Designing a minibinder against a DUF4365 domain-containing protein

The site on this target, a DUF4365 domain-containing protein from Sphingomonadaceae, posed a problem of mixed chemistry. Leucines on its strands lay among acidic and polar side chains, while a neighbouring helix and loop presented arginines. A binder had to cover nonpolar surface and also accommodate charges of both signs, which are costly to take out of water unless they find a partner.

The target sequence was: MTDLNIISEPAGPAAVDWRTRQLTHQSSARENVFEHILLGQIGAELLDRGVDYDELHSSVDKDGFDVLLEAGNIQRHIQLKVMVKGGKRSDVTIHRRLTNRPSGCVVWLTYDPALRSFCDIRWFGGQPGEPLPELGDRVARHSRANAQGQKAERPDHRIIVARRFERIRDIAGLVDRLFGRVAVDA

The starting design, a 64-residue minibinder, was: NEKEFRRKLEEAYEEYVKGIKTERNKREFERKYRRILRLYKRGVILDLEEGLGILKVAYKRLSR

Predicted starting complex, target first:
């Protein structure tokens, strides 16, 4: 099951921005749209470079990734995290099984409804073909507290703070991180 | 092991492919199936549960 990491809080009070309400109300459709936008942009960049690629999608949460992309001889297991502009998240939670992949990575995006695109791209990963950097020891907790106000630990999940991510200027830069500066020279 | 992975993945593929309506989508689904096998052989896909899950998502996308 894919991790639902999209969080949206209206910037103002209930001065009704139907766009914000729509994005919150249709969270599963929203996740599909954001994934499609990103993958389309990556695909367009690879097409411009003359690079064939393929994508496969995970259906189980414990796999630790959402999308498996292959271009050339490089395979990338990608965990996607998306927040909506105006959100206040300073970290993301990832499944540590992603570290078991040959070249796992995390892509954390901020979606801007006014642009209908991403206004921020954050990268956490190794060189192409290298595994994910060490996650550290910050164990995630469930969002709901029990009757005593305590939040149970999620032992297979780690919190990665925003400071550990590299900001990437654009999709071309993201593709460079995913696959290196590749072009087909037939 | 690779033999068991191949057998169980093929079994699921043969059931799913019956639900795909166009020859174009059947060919695409077969390509996904073969890629899953290759990626398991190369250690990129780690186990059967992962492979079956990926195949299921490919089926859902191609059977619409």
């Amino acid at each position: 099951m894919t991790d639902l990491n999209i969080i949206s809080e209206p910037a103002g009070p209930a001065a009704v921005d139907w766009r914000t309400r729509q994005l919150t109300h249709q969270s599963s459709a929203r996740e599909n749209v954001f994934e499609h936008i990103l993958l389309g942009q990556i695909g367009a960049e690879l097409l411009d470079r003359g690079v064939d690629y393929d994508e496969l999608h995970s259906s189980v949460d414990k796999d630790g990734f959402d999308v498996l992309l292959e271009a050339g001889n490089i395979q990338r297991h990608i965990q996607l995290k998306v927040m909506v502009k105006g959100g206040k998240r300073s970290d993301v939670t990832i499944h540590r099984r992603l570290t078991n992949r040959p070249s796992g990575c995390v892509v954390w995006l901020t979606y801007d409804p006014a642009l209908r695109s991403f206004c921020d791209i954050r990268w956490f990963g190794g060189q192409p073909g290298e595994p994910l950097p060490e996650l550290g020891d910050r164990v995630a907790r469930h969002s709901r507290a029990n009757a005593q106000g305590q939040k149970a630990e999620r032992p297979d999940h780690r919190i990665i703070v925003a400071r550990r991510f590299e900001r990437i200027r654009d999709i071309a830069g993201l593709v460079d991180r995913l696959f290196g500066r590749v072009a087909v020279d037939a | 092991n690779e033999k068991e992975f191949r057998r169980k993945l093929e079994e699921a593929y043969e059931e799913y492919v019956k639900g795909i309506k166009t020859e174009r989508n059947k060919r695409e689904f077969e390509r996904k199936y073969r890629r899953i096998l290759r990626l398991y052989k190369r250690g990129v896909i780690l186990d059967l549960e992962e492979g079956l899950g990926i195949l299921k998502v490919a089926y859902k996308r191609l059977s619409r």

Nothing was tested at the bench, so all structures and effects on binding here are a model's predictions.

The binder met the target with its second helix, its third helix and the loop between them. Each step made one replacement in the binder and was compared with the baseline, meaning the best design up to that point.

The first step was Val44Ile, in the binder's loop. The valine rested against target Leu68 and Gln75, and its backbone formed a hydrogen bond with target His77. The calculation favored the replacement, and it entered the baseline. Isoleucine kept the same partners, while binder Glu49 stopped packing against target Lys62. The extra carbon may have filled the space a little better, although no new contact accounted for the gain.

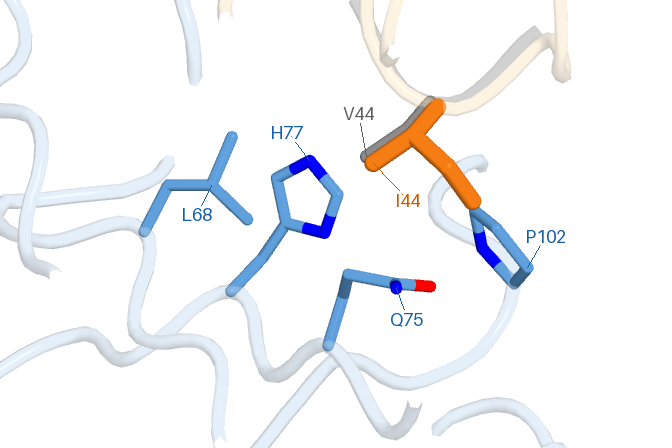
Val44Ile is shown with the old side chain in gray, the new one in orange, and target Leu68, Gln75, His77 and Pro102 in blue. The close-ups each come from a single predicted structure, whose polar contacts are dashed; the text follows the consensus of the predictions, so the two can differ.

Next door in the loop, Ile45Pro replaced a residue that only grazed target Leu56 and Leu68. This was predicted to destabilize the complex greatly, and Ile45 stayed. The proline lay against target Pro102 and made a backbone hydrogen bond to target Arg101, and binder Asp47 and Glu50 gained salt bridges to target Arg97. However, binder Ile44 left target Leu68, and binder Arg38 lost its bridge to target Glu70. Proline restricts the backbone, so it probably reshaped the loop at the expense of contacts with the strands.

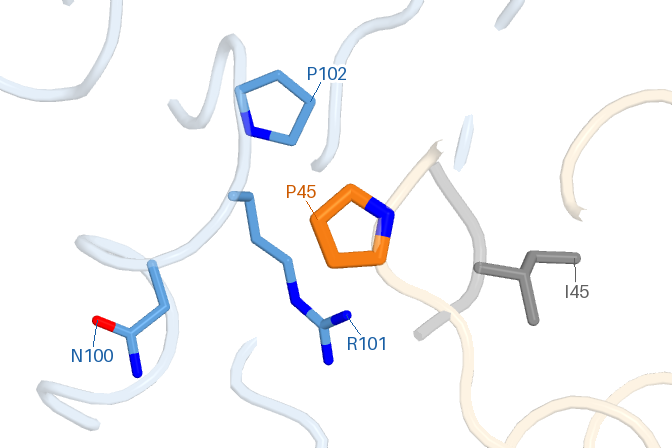
Ile45Pro is shown with target Asn100, Arg101 and Pro102, with the old binder laid onto the new pose.

Glu50Met changed the third helix, where the glutamate formed a salt bridge with target Arg101 but also sat near the like charge of target Asp63. By the score, the variant was far inferior, and it was dropped. The model could not place it on the target with confidence. Any relief of repulsion was apparently worth less than the lost bridge.

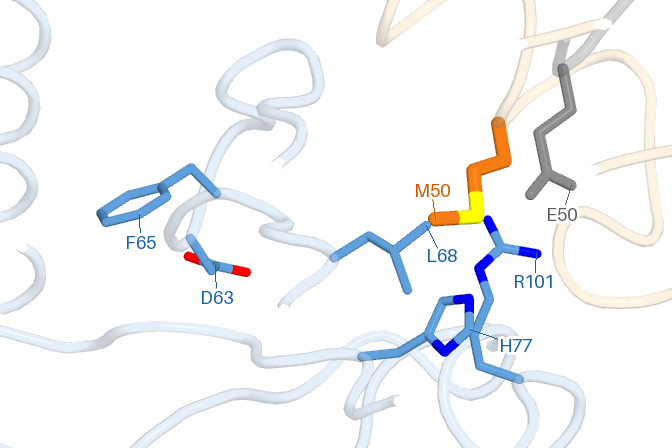
Glu50Met is shown among target Asp63, Phe65, Leu68, His77 and Arg101.

Glu50Ala cut the same glutamate, between target Asp63 and Arg101, back to a methyl group. A much weaker binder was expected, and the baseline stood. Again no reliable binding arrangement emerged. Since a small side chain fared like a long one, bulk alone was unlikely to be the trouble.

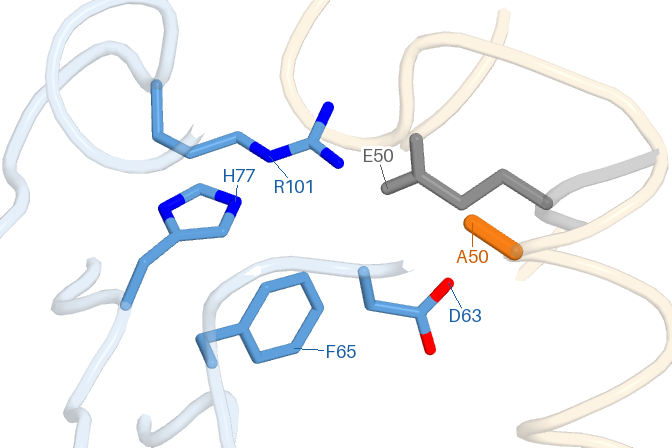
Glu50Ala is shown beside target Asp63, Phe65, His77 and Arg101.

Glu50Gln kept the shape of the side chain that paired with target Arg101 and removed its charge. It was strongly disfavored by the calculation and set aside. Glutamine made only glancing contact with target Asp63, Phe65, His77 and Arg101. This close comparison suggested that the negative charge itself mattered, and that a neutral hydrogen-bonding group could not stand in for it.

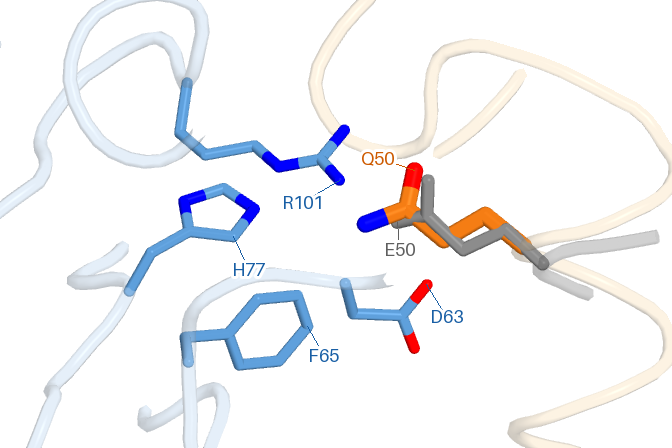
Glu50Gln is shown with target Asp63, Phe65, His77 and Arg101.

With Glu50Phe, an aromatic ring took the place of that carboxylate beside target Arg101. The result was far inferior by the score, so Glu50 remained. The ring packed against target Ser58, Asp66, Leu68, His77 and Arg101, and the residue's backbone hydrogen-bonded to target Ser58. Elsewhere, binder Asp47 and Glu49 gained salt bridges, but binder Lys32 lost its bridge to target Asp54. Broad packing seemingly could not repay the loss of the charge, the feature shared by all four replacements here.

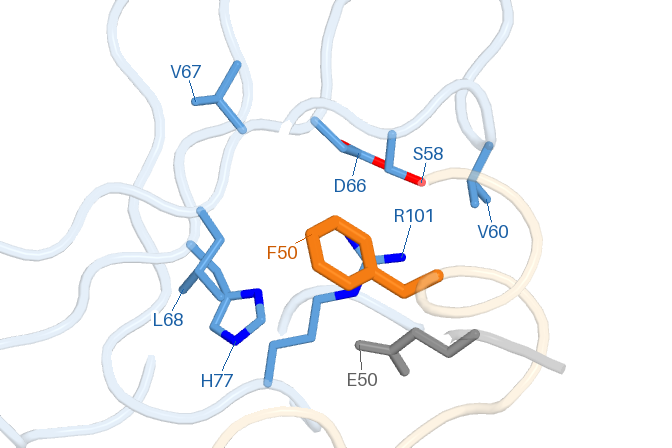
Glu50Phe is shown among target Ser58, Val60, Asp66, Val67, Leu68, His77 and Arg101.

Back in the loop, Ile45Trp put a large side chain where isoleucine lightly brushed target Leu56 and Leu68. The variant was expected to bind much more weakly and was not kept. It had no dependable modelled position on the target. Together with the proline result, this suggested that Ile45 helped the loop hold its shape or fit, despite touching the target so little.

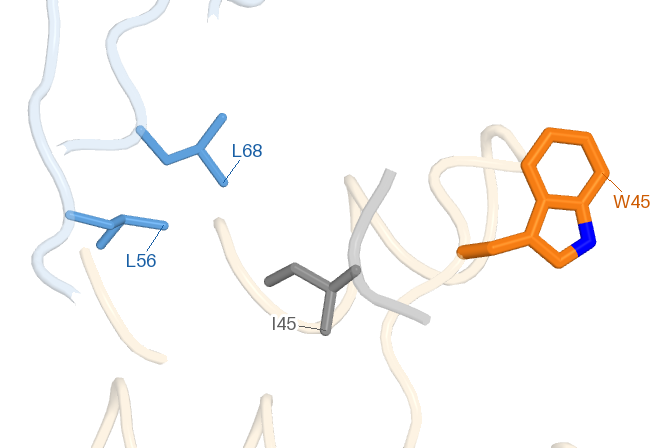
Ile45Trp is shown near target Leu56 and Leu68, with the variant laid onto the baseline's pose.

Leu46Glu introduced a charge at a loop position where leucine leaned on target Arg101. It was predicted to stabilize the complex and was carried forward with Ile44. The glutamate still packed against target Arg101 and now formed salt bridges with both it and target Arg97. Binder Asp47 and Glu50 also picked up bridges to target Arg97, while binder Leu39 eased away from target Gln75. Glutamate probably suited this spot because its methylene groups preserved some packing while its carboxylate matched the arginines.

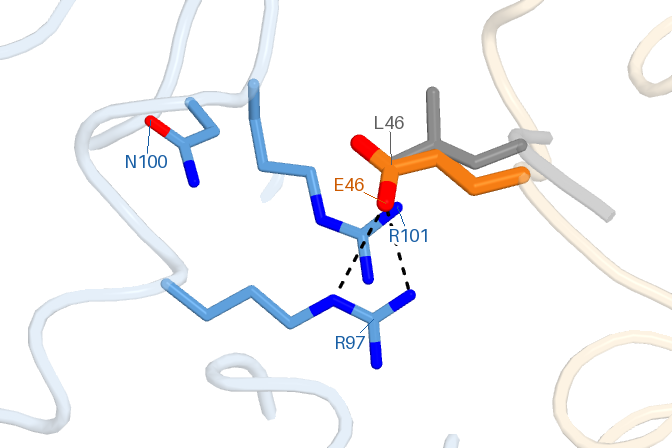
Leu46Glu is shown facing target Arg97, Asn100 and Arg101.

Ile44Thr altered the loop residue that packed against target Leu68 and Gln75 and, in this baseline, made backbone hydrogen bonds to target His77 and Arg101. The calculation heavily disfavored it, and isoleucine was retained. No confident placement of the binder was found. Threonine is branched like valine and isoleucine but carries a hydroxyl, so the position appeared to need nonpolar character as well as shape.

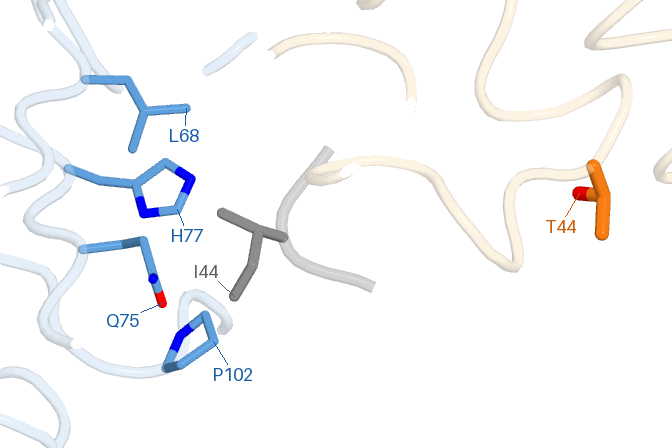
Ile44Thr is shown on the baseline's pose with target Leu68, Gln75, His77 and Pro102.

In the second helix, Leu39Trp enlarged a residue that now only skimmed target Leu56, Leu68, Glu70 and Gln75. A large destabilization was predicted, and Leu39 stayed. Tryptophan did pack against target Leu56, Leu68 and Glu70, and binder Arg31 gained a salt bridge to target Asp54. These contacts looked helpful and did not explain the result.

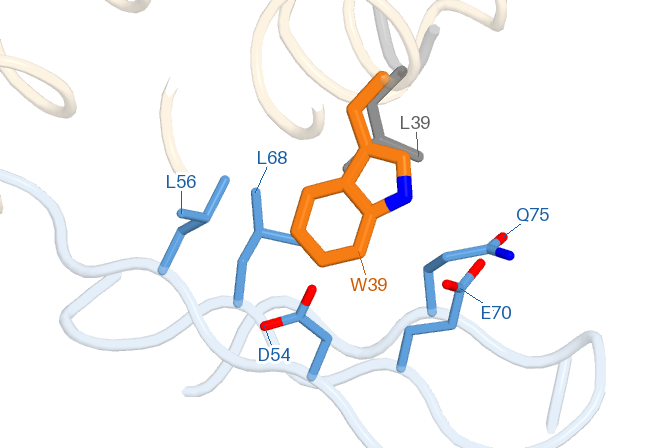
Leu39Trp is shown with target Asp54, Leu56, Leu68, Glu70 and Gln75.

Lys32Asp reversed a charge on the same helix. The lysine formed a salt bridge with target Asp54, hydrogen-bonded to the backbone of target Glu55, and lay against target Asp54 and Leu56. The variant was far inferior by the score and was discarded. The model could not settle on how it would bind. Aspartate is short, cannot donate that hydrogen bond from its charged side chain, and would probably repel target Asp54.

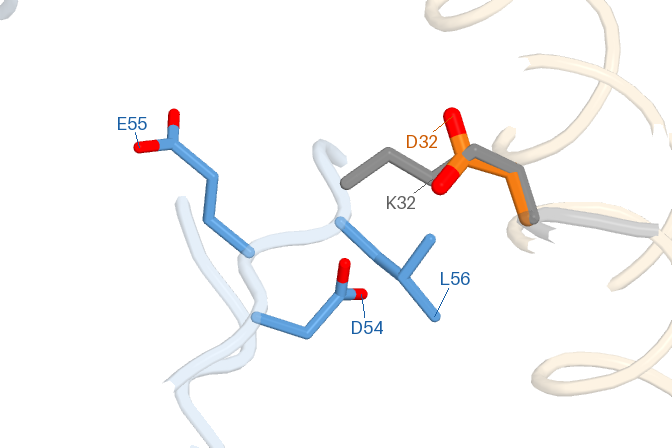
Lys32Asp is shown on the baseline's pose beside target Asp54, Glu55 and Leu56.

One helical turn along, Arg35Met replaced an arginine that bridged to target Asp54 and Glu70 and packed against target Asp54 and Leu56. This design was expected to be a stronger binder and became the baseline. Methionine lay against target Asp54, Glu55 and Leu56, and binder Leu39 regained its contact with target Gln75. Packing may have been the main job at this position, and methionine could do it without the cost of partly burying a charge. Both target acids still had partners, in binder Lys32, Arg38 and Arg42.

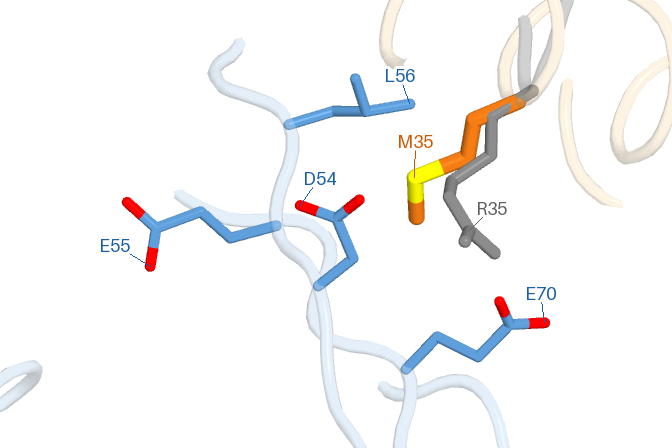
Arg35Met is shown with target Asp54, Glu55, Leu56 and Glu70.

Arg42Tyr, near the end of the second helix, replaced one of the arginines paired with target Glu70. The calculation strongly disfavored it, leaving the baseline unchanged. Tyrosine rested on target Gln75, and binder Met35 reached target Leu68 and Leu69. Meanwhile binder Ile44 and Ile45 both came off target Leu68, and the backbone hydrogen bond from Ile44 to target His77 disappeared. The arginine's bridge may therefore have helped to seat the adjoining loop.

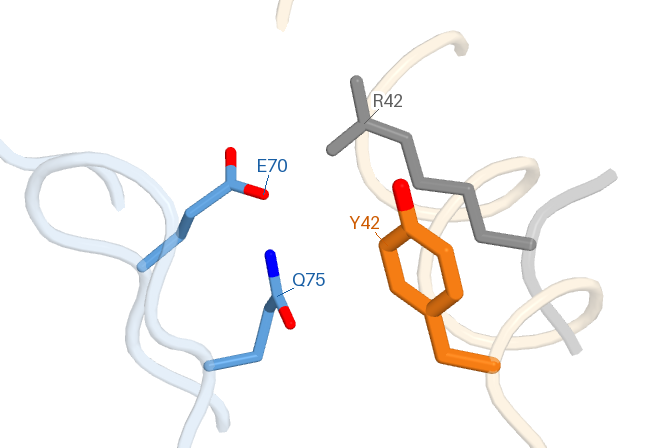
Arg42Tyr is shown next to target Glu70 and Gln75.

In the third helix, Ile54Glu placed an acid where isoleucine covered target Leu56. It was predicted to destabilize the complex severely and was not adopted. The glutamate lay against target Ser58 and Leu68 instead. Binder Arg42 switched from target Glu70 to target Gln75, and binder Ile44 lost its hold on target Leu68 and His77. A carboxylate among leucines has nothing to offset its charge, which probably disturbed the fit.

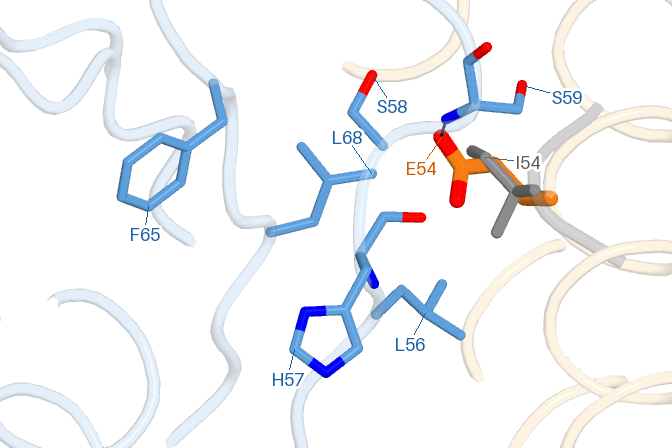
Ile54Glu is shown among target Leu56, His57, Ser58, Ser59, Phe65 and Leu68.

Arg38Glu reversed the charge of the other second-helix arginine that bridged to target Glu70. The model expected a far weaker binder, so Arg38 was kept. The glutamate found no lasting contact with the target, and although a few contacts appeared elsewhere, binder Glu50 lost its bridge to target Arg97. The likely cause was that an attraction to target Glu70 had become a repulsion.

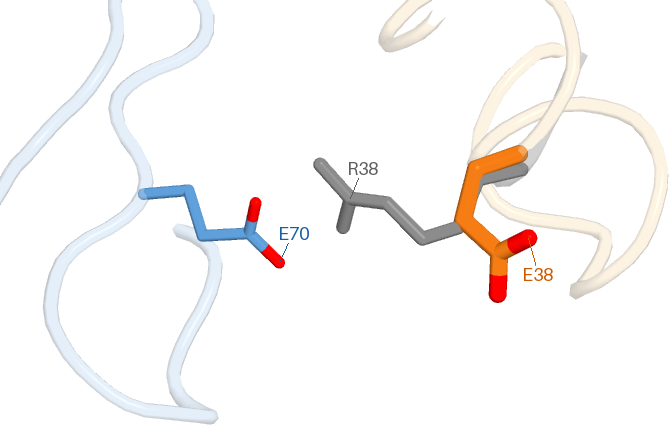
Arg38Glu is shown with target Glu70.

Asp47Lys reversed a charge in the loop, where the aspartate paired with target Arg97. It was inferior by the score, though less drastically than the other rejected replacements, and Asp47 stayed. Lysine made no steady contact with the target. Binder Glu46 lost its packing and bridge with target Arg101, and binder Glu50 its bridge with target Arg97, while binder Arg31 gained one with target Asp54. A positive charge seemed to unsettle the whole acidic cluster.

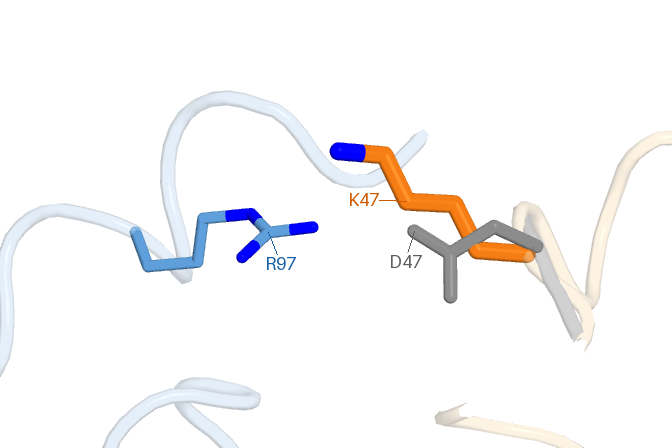
Asp47Lys is shown with target Arg97.

The best design overall carried Val44Ile, Leu46Glu and Arg35Met. It was far superior to the starting design by the score, and its interface was predicted with confidence.

Its sequence was: NEKEFRRKLEEAYEEYVKGIKTERNKREFERKYRMILRLYKRGIIEDLEEGLGILKVAYKRLSR

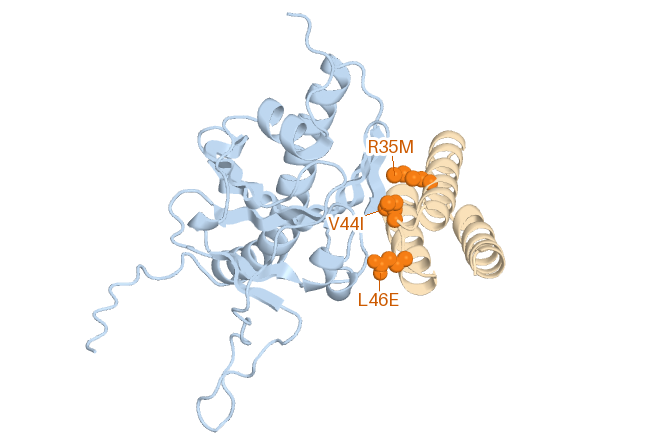
The whole final complex is shown with the target in pale blue, the binder in pale orange, and the side chains that differ from the start as orange spheres.

For this target, the predictions favored a nonpolar centre with matched charges on either side. Over target Leu56 and Leu68, they favored medium-sized nonpolar side chains, namely binder Met35, Leu39, Ile44, Ile45 and Ile54, with the backbone of Ile44 hydrogen-bonded to target His77. Toward the acidic strands they favored long basic residues, with binder Lys32 at target Asp54 and binder Arg38 and Arg42 at target Glu70. Toward target Arg97 and Arg101 they favored acids at binder positions 46, 47 and 50, even with target Asp63 close by. Binder Ile36, Glu49, Val57 and Arg61 also touched the target but were never varied, so their preferences remained unknown.

The predictions argued against neutralizing Glu50, reversing the charge at binder positions 32, 38 or 47, putting a polar group at 44 or 54, placing proline at 45, and using the large aromatics tried at 39, 42, 45 and 50. New contacts alone were a poor guide, since rings that added packing were disfavored while a methionine that gave up salt bridges was favored.